# Mutating a minibinder against a Globisporangium DUF4145 protein

The binder covers a mostly helical surface of its target, a DUF4145 domain-containing protein from Globisporangium. On this surface, prolines, valines and a tyrosine lie among long, positively charged side chains, with a histidine and a glutamate toward one edge.

Target sequence, possibly one domain of the full protein: MGNVASSASPAFVYAANDFQLVIEASKEFEFLLETEFQAEGKGLHEKISSASPPLPPPTVKSLRYIASVRNAVVHDRSVKALPNRVVFISKCKSAMEEIQIIIDKKRMDAETAARGPVRPTDACSLM

Starting binder, 92 residues: ESKYEKFFNENFKINFEGEEVSFEVQAPDNEPLAIFSLYELMDIFEDFMEEAKEEGDSEAYAEAYRVFMIVYEQLERLIDLMDEEEEEEEEQ

This is the structural model for those sequences.
């Protein structure tokens, strides 16, 4: 655990400016879905829909909220700030934690499959 | 009537007919407002599931999960419709 620092979770900084926060968070989740879930599409909603394997419904809900807020902020001239910055950050944290758990499990499963049966010499450098 | 049903009847219109559950958002005629109400509903039922899990109440958990999934499916349908409209605008 923690042997690859490709996860965005510890590195992500929540910008003080609401627009910056929303844009950067959306981009971070798009990147995670593209790289870890082979997601495709023009925006975050499309990437959520095309993620493989499909994300659990609670995780999808959090990501959909983030995407919907980002779209409102970007496309609606009357939106000048986040309606609830605390809630937005909370959704980001929840989604990030849940996605990281899924990524870690995928990596563990992939490493097990690539090594084959566990008892071979590949583990001889450790106990 | 469960406390979950009471809460939603006071804030949303939920219809229970046989094995189907449906709901109507009691917000005015604003579609964007309706979608954020779905996020609020899902958060509330996710909290109910956590509370039921901590109390070991498997029946309450199953009921909360069932409603959560109904709202989730409605959210996914609305998102599909909104994404299609957004894509068409951006292609121009």
């Amino acid at each position: 655990m923690g042997n690859v620092a490709s996860s965005a979770s510890p590195a992500f900084v929540y910008a003080a400016n609401d627009f910056q926060l929303v844009i950067e968070a959306s981009k971070e989740f798009e990147f995670l879905l593209e790289t870890e879930f082979q997601a495709e599409g023009k925006g975050l909603h499309e990437k959520i829909s095309s993620a493989s394997p499909p994300l659990p419904p609670p995780t999808v809900k959090s990501l959909r909220y983030i995407a919907s807020v980002r779209n409102a902020v970007v496309h609606d001239r009357s939106v000048k700030a986040l309606p609830n910055r605390v809630v937005f950050i909370s959704k980001c944290k929840s989604a990030m934690e849940e996605i990281q758990i899924i990524i870690d499990k995928k990596r563990m499963d992939a490493e097990t499959a690539a090594r084959g049966p566990v008892r071979p010499t590949d583990a001889c450098s450790l106990m | 009537e469960s406390k979950y049903e009471k809460f939603f009847n006071e804030n949303f219109k939920i219809n229970f007919e046989g094995e189907e559950v449906s709901f109507e958002v009691q917000a005015p005629d604003n579609e964007p407002l309706a979608i954020f109400s779905l996020y609020e509903l899902m958060d509330i039922f996710e909290d109910f599931m956590e509370e039921a899990k901590e109390e070991g109440d498997s029946e309450a958990y199953a009921e909360a999960y069932r409603v959560f999934m109904i709202v989730y499916e409605q959210l996914e349908r609305l998102i599909d419709l909104m994404d299609e409209e957004e894509e068409e605008e951006e292609e121009q």

The binder's second helix lays F36 and Y39 against the target around Y65 and S68, while its D43 and E46 pair with target K61. Its third helix runs from target P57 and P58, past R64, to H45, E46 and K42.

All structures and outcomes here are computed predictions, untested in the laboratory. Each candidate carries one or two binder mutations and is compared with the parent sequence, the best design up to that point.

## 1. D83→M

With D83→M, predicted affinity rises. Binder D83 holds a negative charge close to target E46, whereas methionine is neutral and packs against both H45 and E46 of the target. The gain probably comes from trading repulsion for a flexible, nonpolar contact. This candidate becomes the parent sequence.

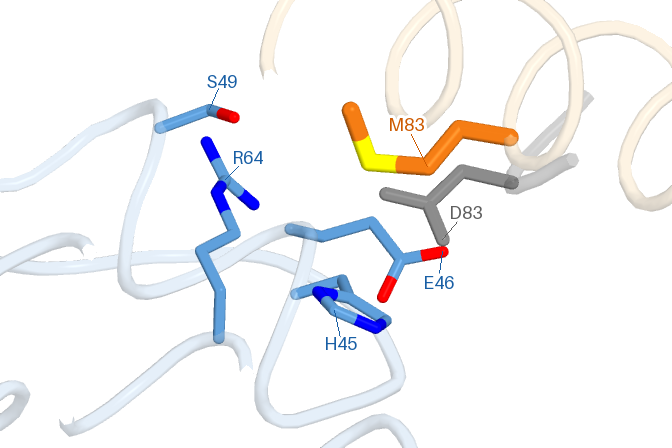
D83→M near target H45, E46, S49 and R64, with the old side chain gray, the new one orange and target residues blue. These views use one predicted model apiece and draw its polar contacts as dashes; a bond that most other predictions lack is treated as absent in the text.

## 2. F36→S + L75→K

F36→S + L75→K sends predicted affinity down sharply, and the binder no longer has a reliably modelled position. In the parent sequence, binder F36 covers target Y65, S68 and V69, and binder L75 rests on target R64. Serine is too small to replace the ring, and lysine would bring a positive charge toward the arginine. Either could be responsible, and neither is kept.

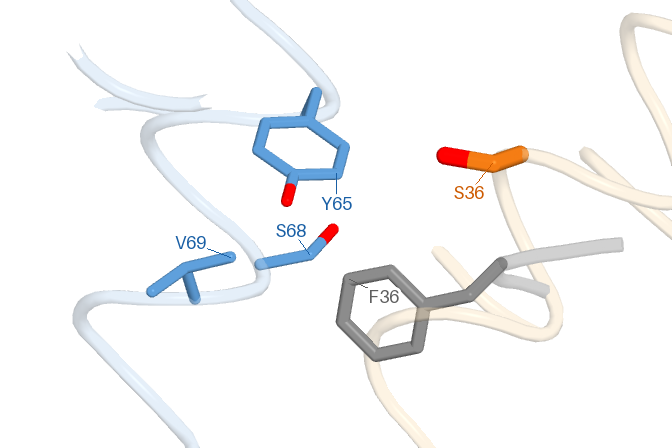
F36→S with target Y65, S68 and V69.

## 3. D29→K

D29→K leaves predicted affinity essentially unchanged. This binder position lies in a loop, where neither aspartate nor lysine makes a lasting contact with the target. Even a charge reversal seems to matter little there, and the parent sequence stays.

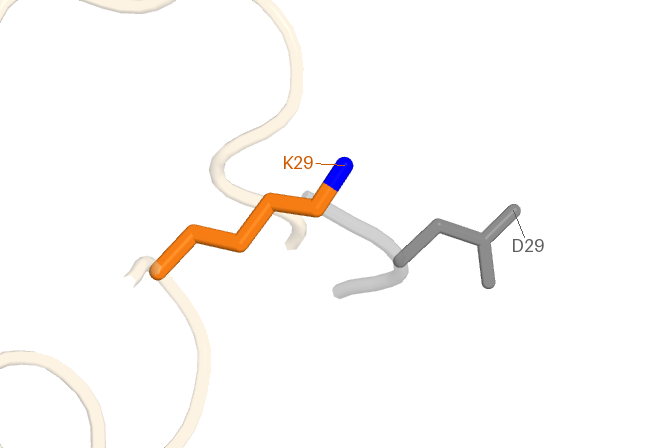
D29→K, with the old binder overlaid on the new pose and no target residue near enough to draw.

## 4. I79→L + E90→M

Predicted affinity falls steeply for I79→L + E90→M. Leucine still meets target H45 and R64, as isoleucine does, but methionine only grazes target K42, with which the glutamate forms a salt bridge. Binder M83 also loses its packing on target E46, although binder E86 no longer sits near that like charge. The missing bridge is a plausible cause, but so is the altered branching at position 79. Both mutations are dropped.

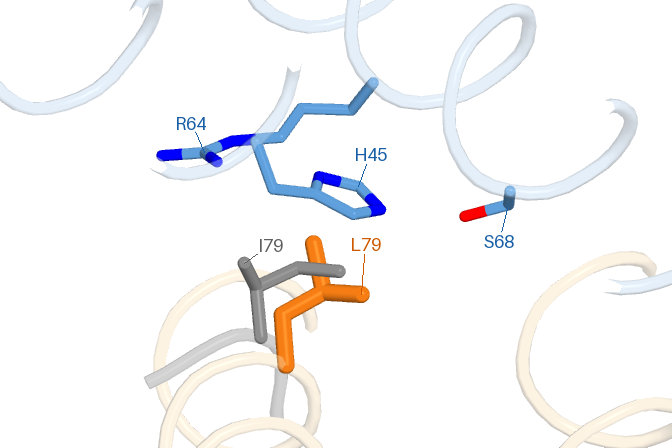
I79→L with target H45, R64 and S68.

## 5. Y72→W

Y72→W brings a large fall in predicted affinity. The tyrosine sits on target P57 and V60, while the bulkier tryptophan meets V60 and K61. Binder F68 and M69 come away from the target's prolines, and new contacts, from binder F68 to target K61 and binder F36 to target A72, do not compensate. The double ring appears to unsettle the fit, so Y72 stays.

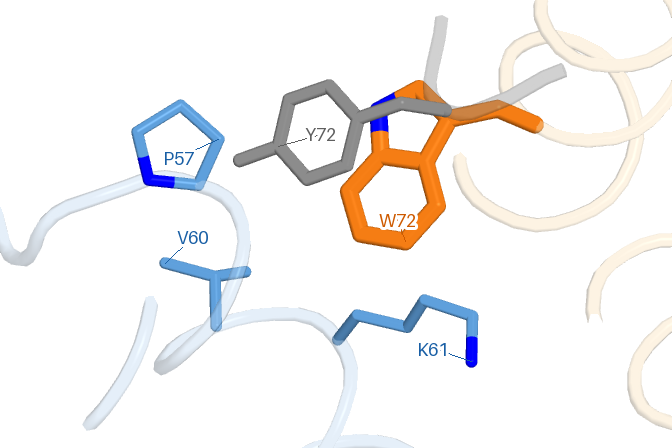
Y72→W with target P57, V60 and K61.

## 6. F16→L

After F16→L, predicted affinity is about the same. Neither side chain engages the target steadily from this binder loop, so the smaller one has no interface contact to lose. The mutation is not carried forward.

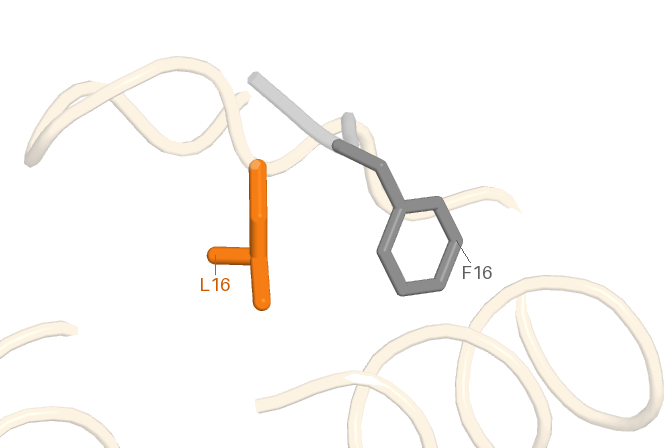
F16→L, with the old binder superposed on the new pose and no target residue in drawing range.

## 7. Y72→F + M83→L

Y72→F + M83→L makes no real difference to predicted affinity. Phenylalanine keeps the tyrosine's contacts with target P57 and V60, suggesting that the hydroxyl is dispensable, and leucine takes over methionine's packing on target H45 and E46. Binder F68 leaves target P57 and P58 here too, so that loss alone is unlikely to explain candidate 5. The parent sequence is retained.

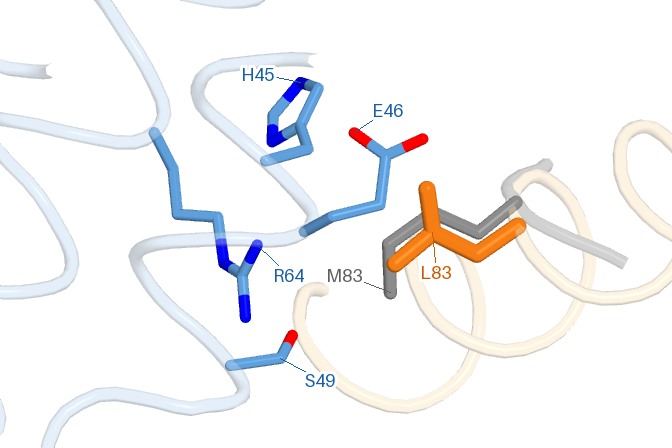
M83→L with target H45, E46, S49 and R64.

## 8. D43→V + E76→L

For D43→V + E76→L, predicted affinity falls a long way, and no trustworthy bound arrangement emerges. In the parent sequence, binder D43 forms salt bridges with target K61 and K91, and binder E76 with target R64. Nonpolar replacements cannot balance those positive charges, which likely explains the fall, though the share of each mutation is unknown. Both acids stay.

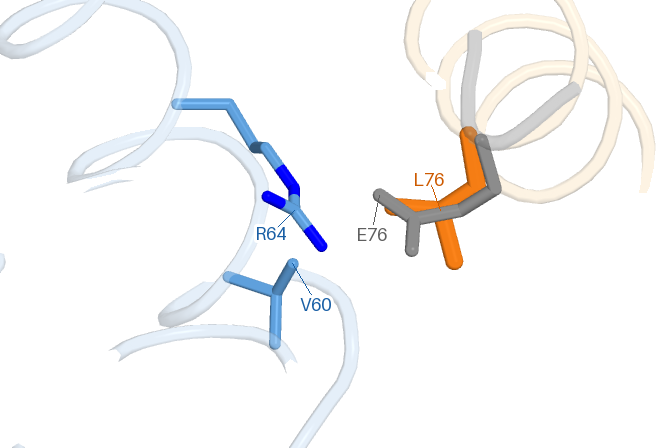
E76→L with target V60 and R64, the variant overlaid on the earlier design's pose.

## 9. Y39→F

Y39→F lowers predicted affinity. The tyrosine hydrogen-bonds to target S68 and to the backbone of target R64 and Y65. Phenylalanine still packs on those residues, but it has no hydroxyl for the bonds and also loses contact with target K61. A ring here seems to need its polar tip, and the mutation is set aside.

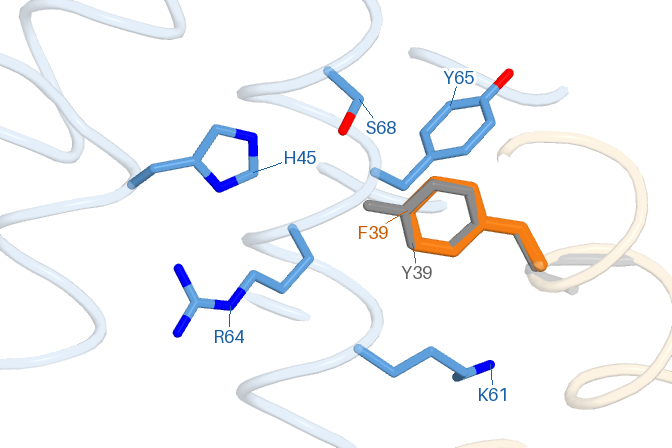
Y39→F with target H45, K61, R64, Y65 and S68.

## 10. Y39→I + E86→S

Predicted affinity rises with Y39→I + E86→S. Isoleucine gives up the tyrosine's hydrogen bonds and its contact with target S68, but still packs on target K61, R64 and Y65. Serine makes no steady contact and removes a negative charge from beside target E46. Binder D43 now also packs on target K61, and binder M82 on target H45.

A compact side chain may let the helices settle closer, and reduced repulsion may help, but the two effects cannot be separated. Both mutations join D83→M in the parent sequence.

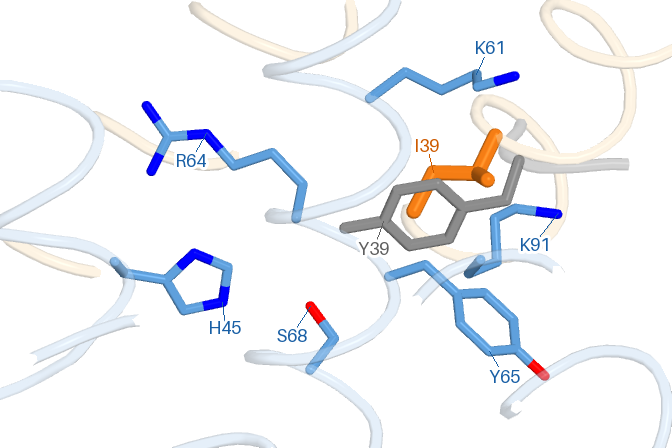
Y39→I with target H45, K61, R64, Y65, S68 and K91.

## 11. L41→I + V71→A

Predicted affinity holds level with L41→I + V71→A. Although both positions belong to the binder's contacting helices, neither has a persistent contact with the target before or after mutation. The pair seems tolerated but is not adopted.

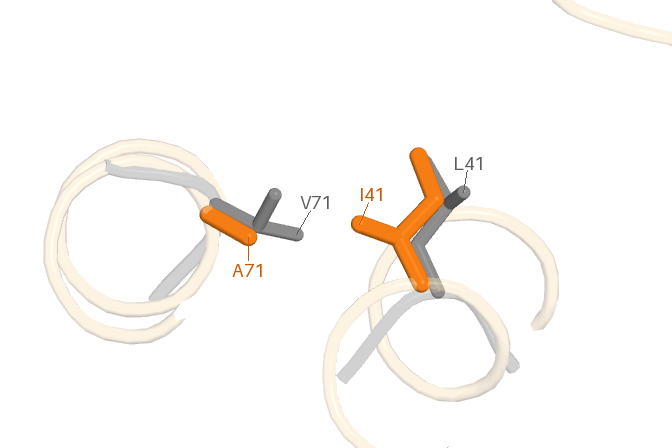
L41→I + V71→A, with no target residue close enough to show.

## 12. L75→Q

L75→Q causes predicted affinity to fall. Glutamine still lies against target R64, but binder D43 loses its packing on target K61. Arginine has a hydrocarbon stem beneath its charged tip, and leucine probably suits that stem better than a polar amide does. This also fits the result with lysine in candidate 2, and L75 stays.

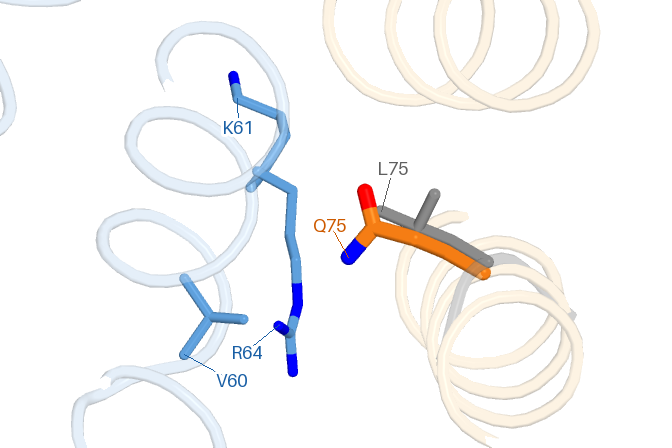
L75→Q with target V60, K61 and R64.

## 13. M83→F

With M83→F, predicted affinity falls. The ring reaches target H45 and E46, as methionine does, but neighboring binder I79 loses contact with that histidine. Since leucine is tolerated here in candidate 7, the likely problem is the ring's rigid bulk. The parent sequence keeps methionine.

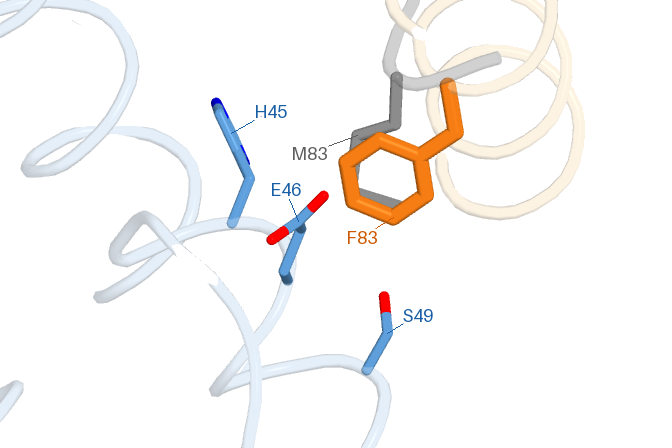
M83→F with target H45, E46 and S49.

## 14. D29→K + I39→F

D29→K + I39→F produces a steep fall in predicted affinity. The lysine again stays clear of the target. Phenylalanine adds target S68 to isoleucine's contacts, but binder D43 stops packing on target K61, and binder F68 leaves target P57 and P58. Given the neutral result of candidate 3, suspicion rests on I39→F. Neither mutation is kept.

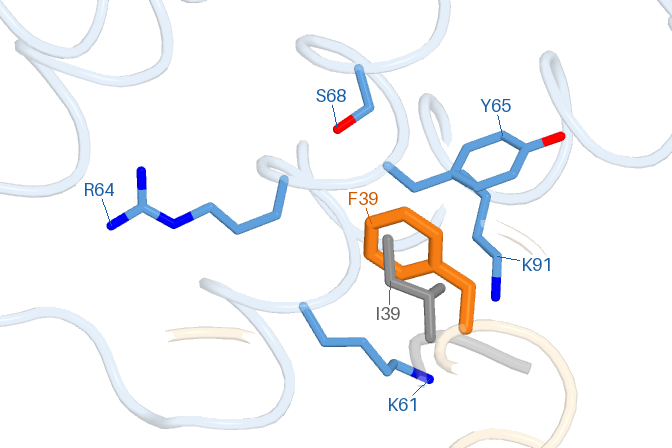
I39→F with target K61, R64, Y65, S68 and K91.

## 15. M42→F

Predicted affinity falls sharply with M42→F. Both side chains lie against target K61, yet with the ring present, binder I39 loses target R64 and binder D43 no longer packs on K61. Methionine can bend around a lysine, whereas phenylalanine may push the neighboring residues away. M42 remains.

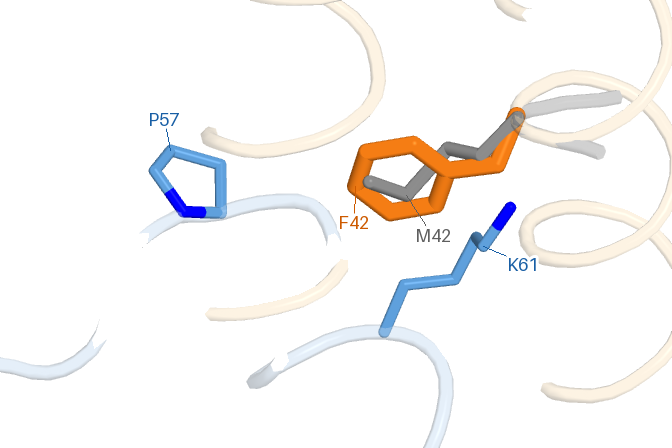
M42→F with target P57 and K61.

## 16. I39→F

On its own, I39→F gives a large fall in predicted affinity, showing that D29→K is not needed for the loss in candidate 14. The ring again reaches target S68, binder D43 loses its packing on target K61, and binder F68 shifts from the target's prolines to K61. Phenylalanine has now fared worse than both tyrosine and isoleucine, perhaps because it brings the bulk of a ring without any hydrogen bonds. Isoleucine stays.

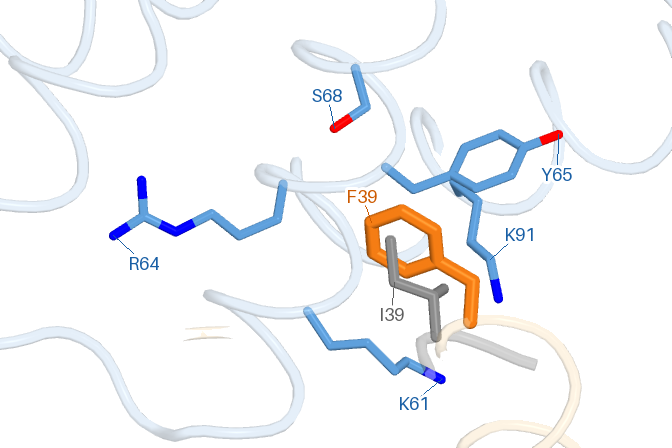
I39→F alone, with target K61, R64, Y65, S68 and K91.

## 17. E76→K + E90→R

E76→K + E90→R reduces predicted affinity. The binder's glutamates form salt bridges with target R64 and K42, respectively. After the reversals, K76 has no stable partner and R90 sits near the like charge of target K42. Both changes look unfavorable, though neither is tested alone, and the glutamates are retained.

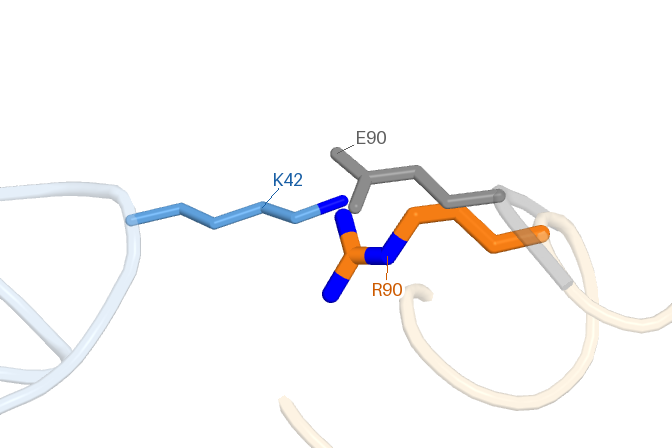
E90→R with target K42.

## 18. I39→E + F68→L

Under I39→E + F68→L, predicted affinity falls heavily, and the binder's placement becomes too uncertain to read contacts from. In the parent sequence, binder I39 packs on target K61, R64 and Y65, and binder F68 on target P57 and P58. Glutamate may be costly to bury even near basic residues, and leucine lacks a flat face for the prolines. Either could contribute, and both are discarded.

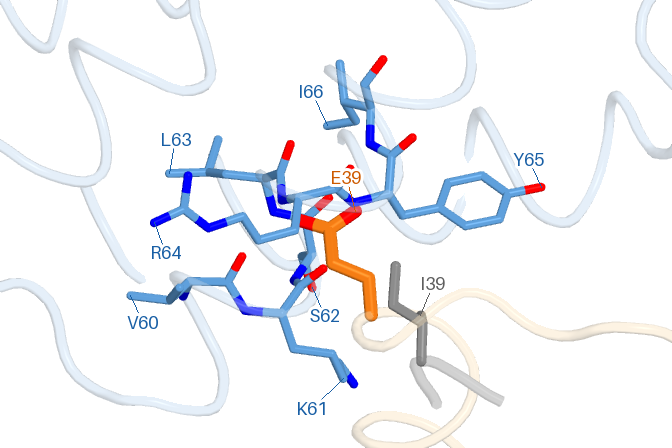
I39→E with target residues V60 through I66, the variant superposed on the earlier design's pose.

## 19. Y72→W + E90→R

Y72→W + E90→R lowers predicted affinity greatly. Tryptophan keeps target P57 this time but loses V60, and arginine lies against target K42 without the glutamate's salt bridge. Candidate 5 suggests that tryptophan alone could account for a large fall, so the arginine's part is unclear. The parent sequence is unchanged.

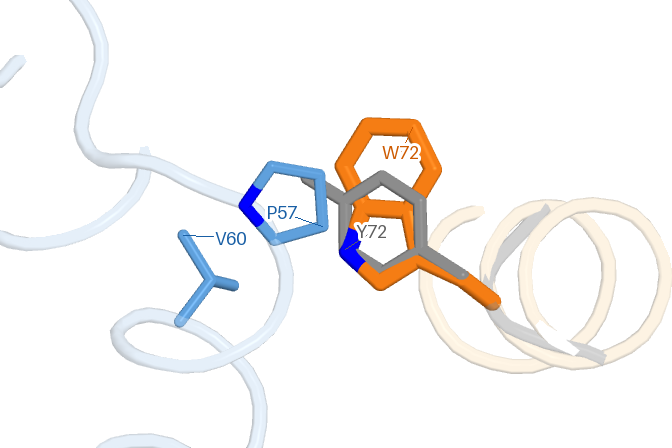
Y72→W with target P57 and V60.

## What this target wants from a binder

The best design is candidate 10, carrying Y39→I + D83→M + E86→S. Its predicted affinity is far above that of the start, and its interface is modelled with confidence.

Final binder: ESKYEKFFNENFKINFEGEEVSFEVQAPDNEPLAIFSLIELMDIFEDFMEEAKEEGDSEAYAEAYRVFMIVYEQLERLIDLMMEESEEEEEQ

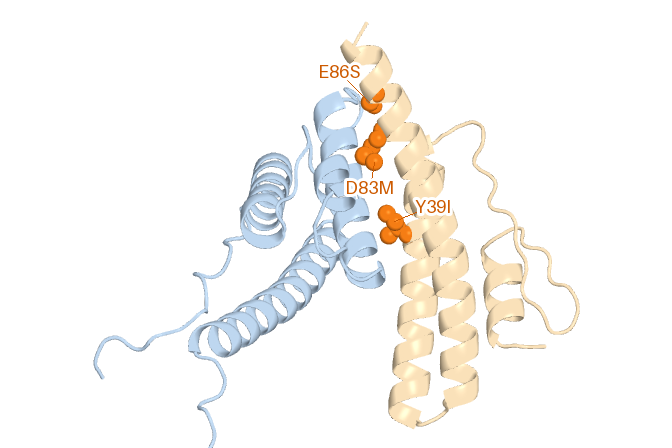
The final complex, with the target pale blue, the binder pale orange and side chains that differ from the start as orange spheres.

The predictions favor nonpolar side chains of well-matched size along the binder's second and third helices. Compact I39, flexible M42 and aliphatic L75 suit the region around target K61 and R64. Binder position 72 takes a single aromatic ring against target P57 and V60. Binder F36 covers target Y65, S68 and V69, F68 and M69 meet the target's prolines, and I79 and M82 meet target H45, although none of these is tested in isolation.

They also favor charges that follow the target's pattern. Binder D43 pairs with target K61 and K91, binder E46 with K61, binder E76 with R64 and binder E90 with K42, and every candidate that replaces one of these acids fares worse. Near target E46 the preference is for neutral residues: methionine or perhaps leucine at binder position 83, and possibly serine at 86.

The changes to avoid, as modelled, are phenylalanine at binder positions 39, 42 or 83, tryptophan at 72, a polar side chain at 75, and loss or reversal of the paired acids. The mutations tried at binder positions 16, 29, 41 and 71, which lack steady target contacts, offer no predicted gain.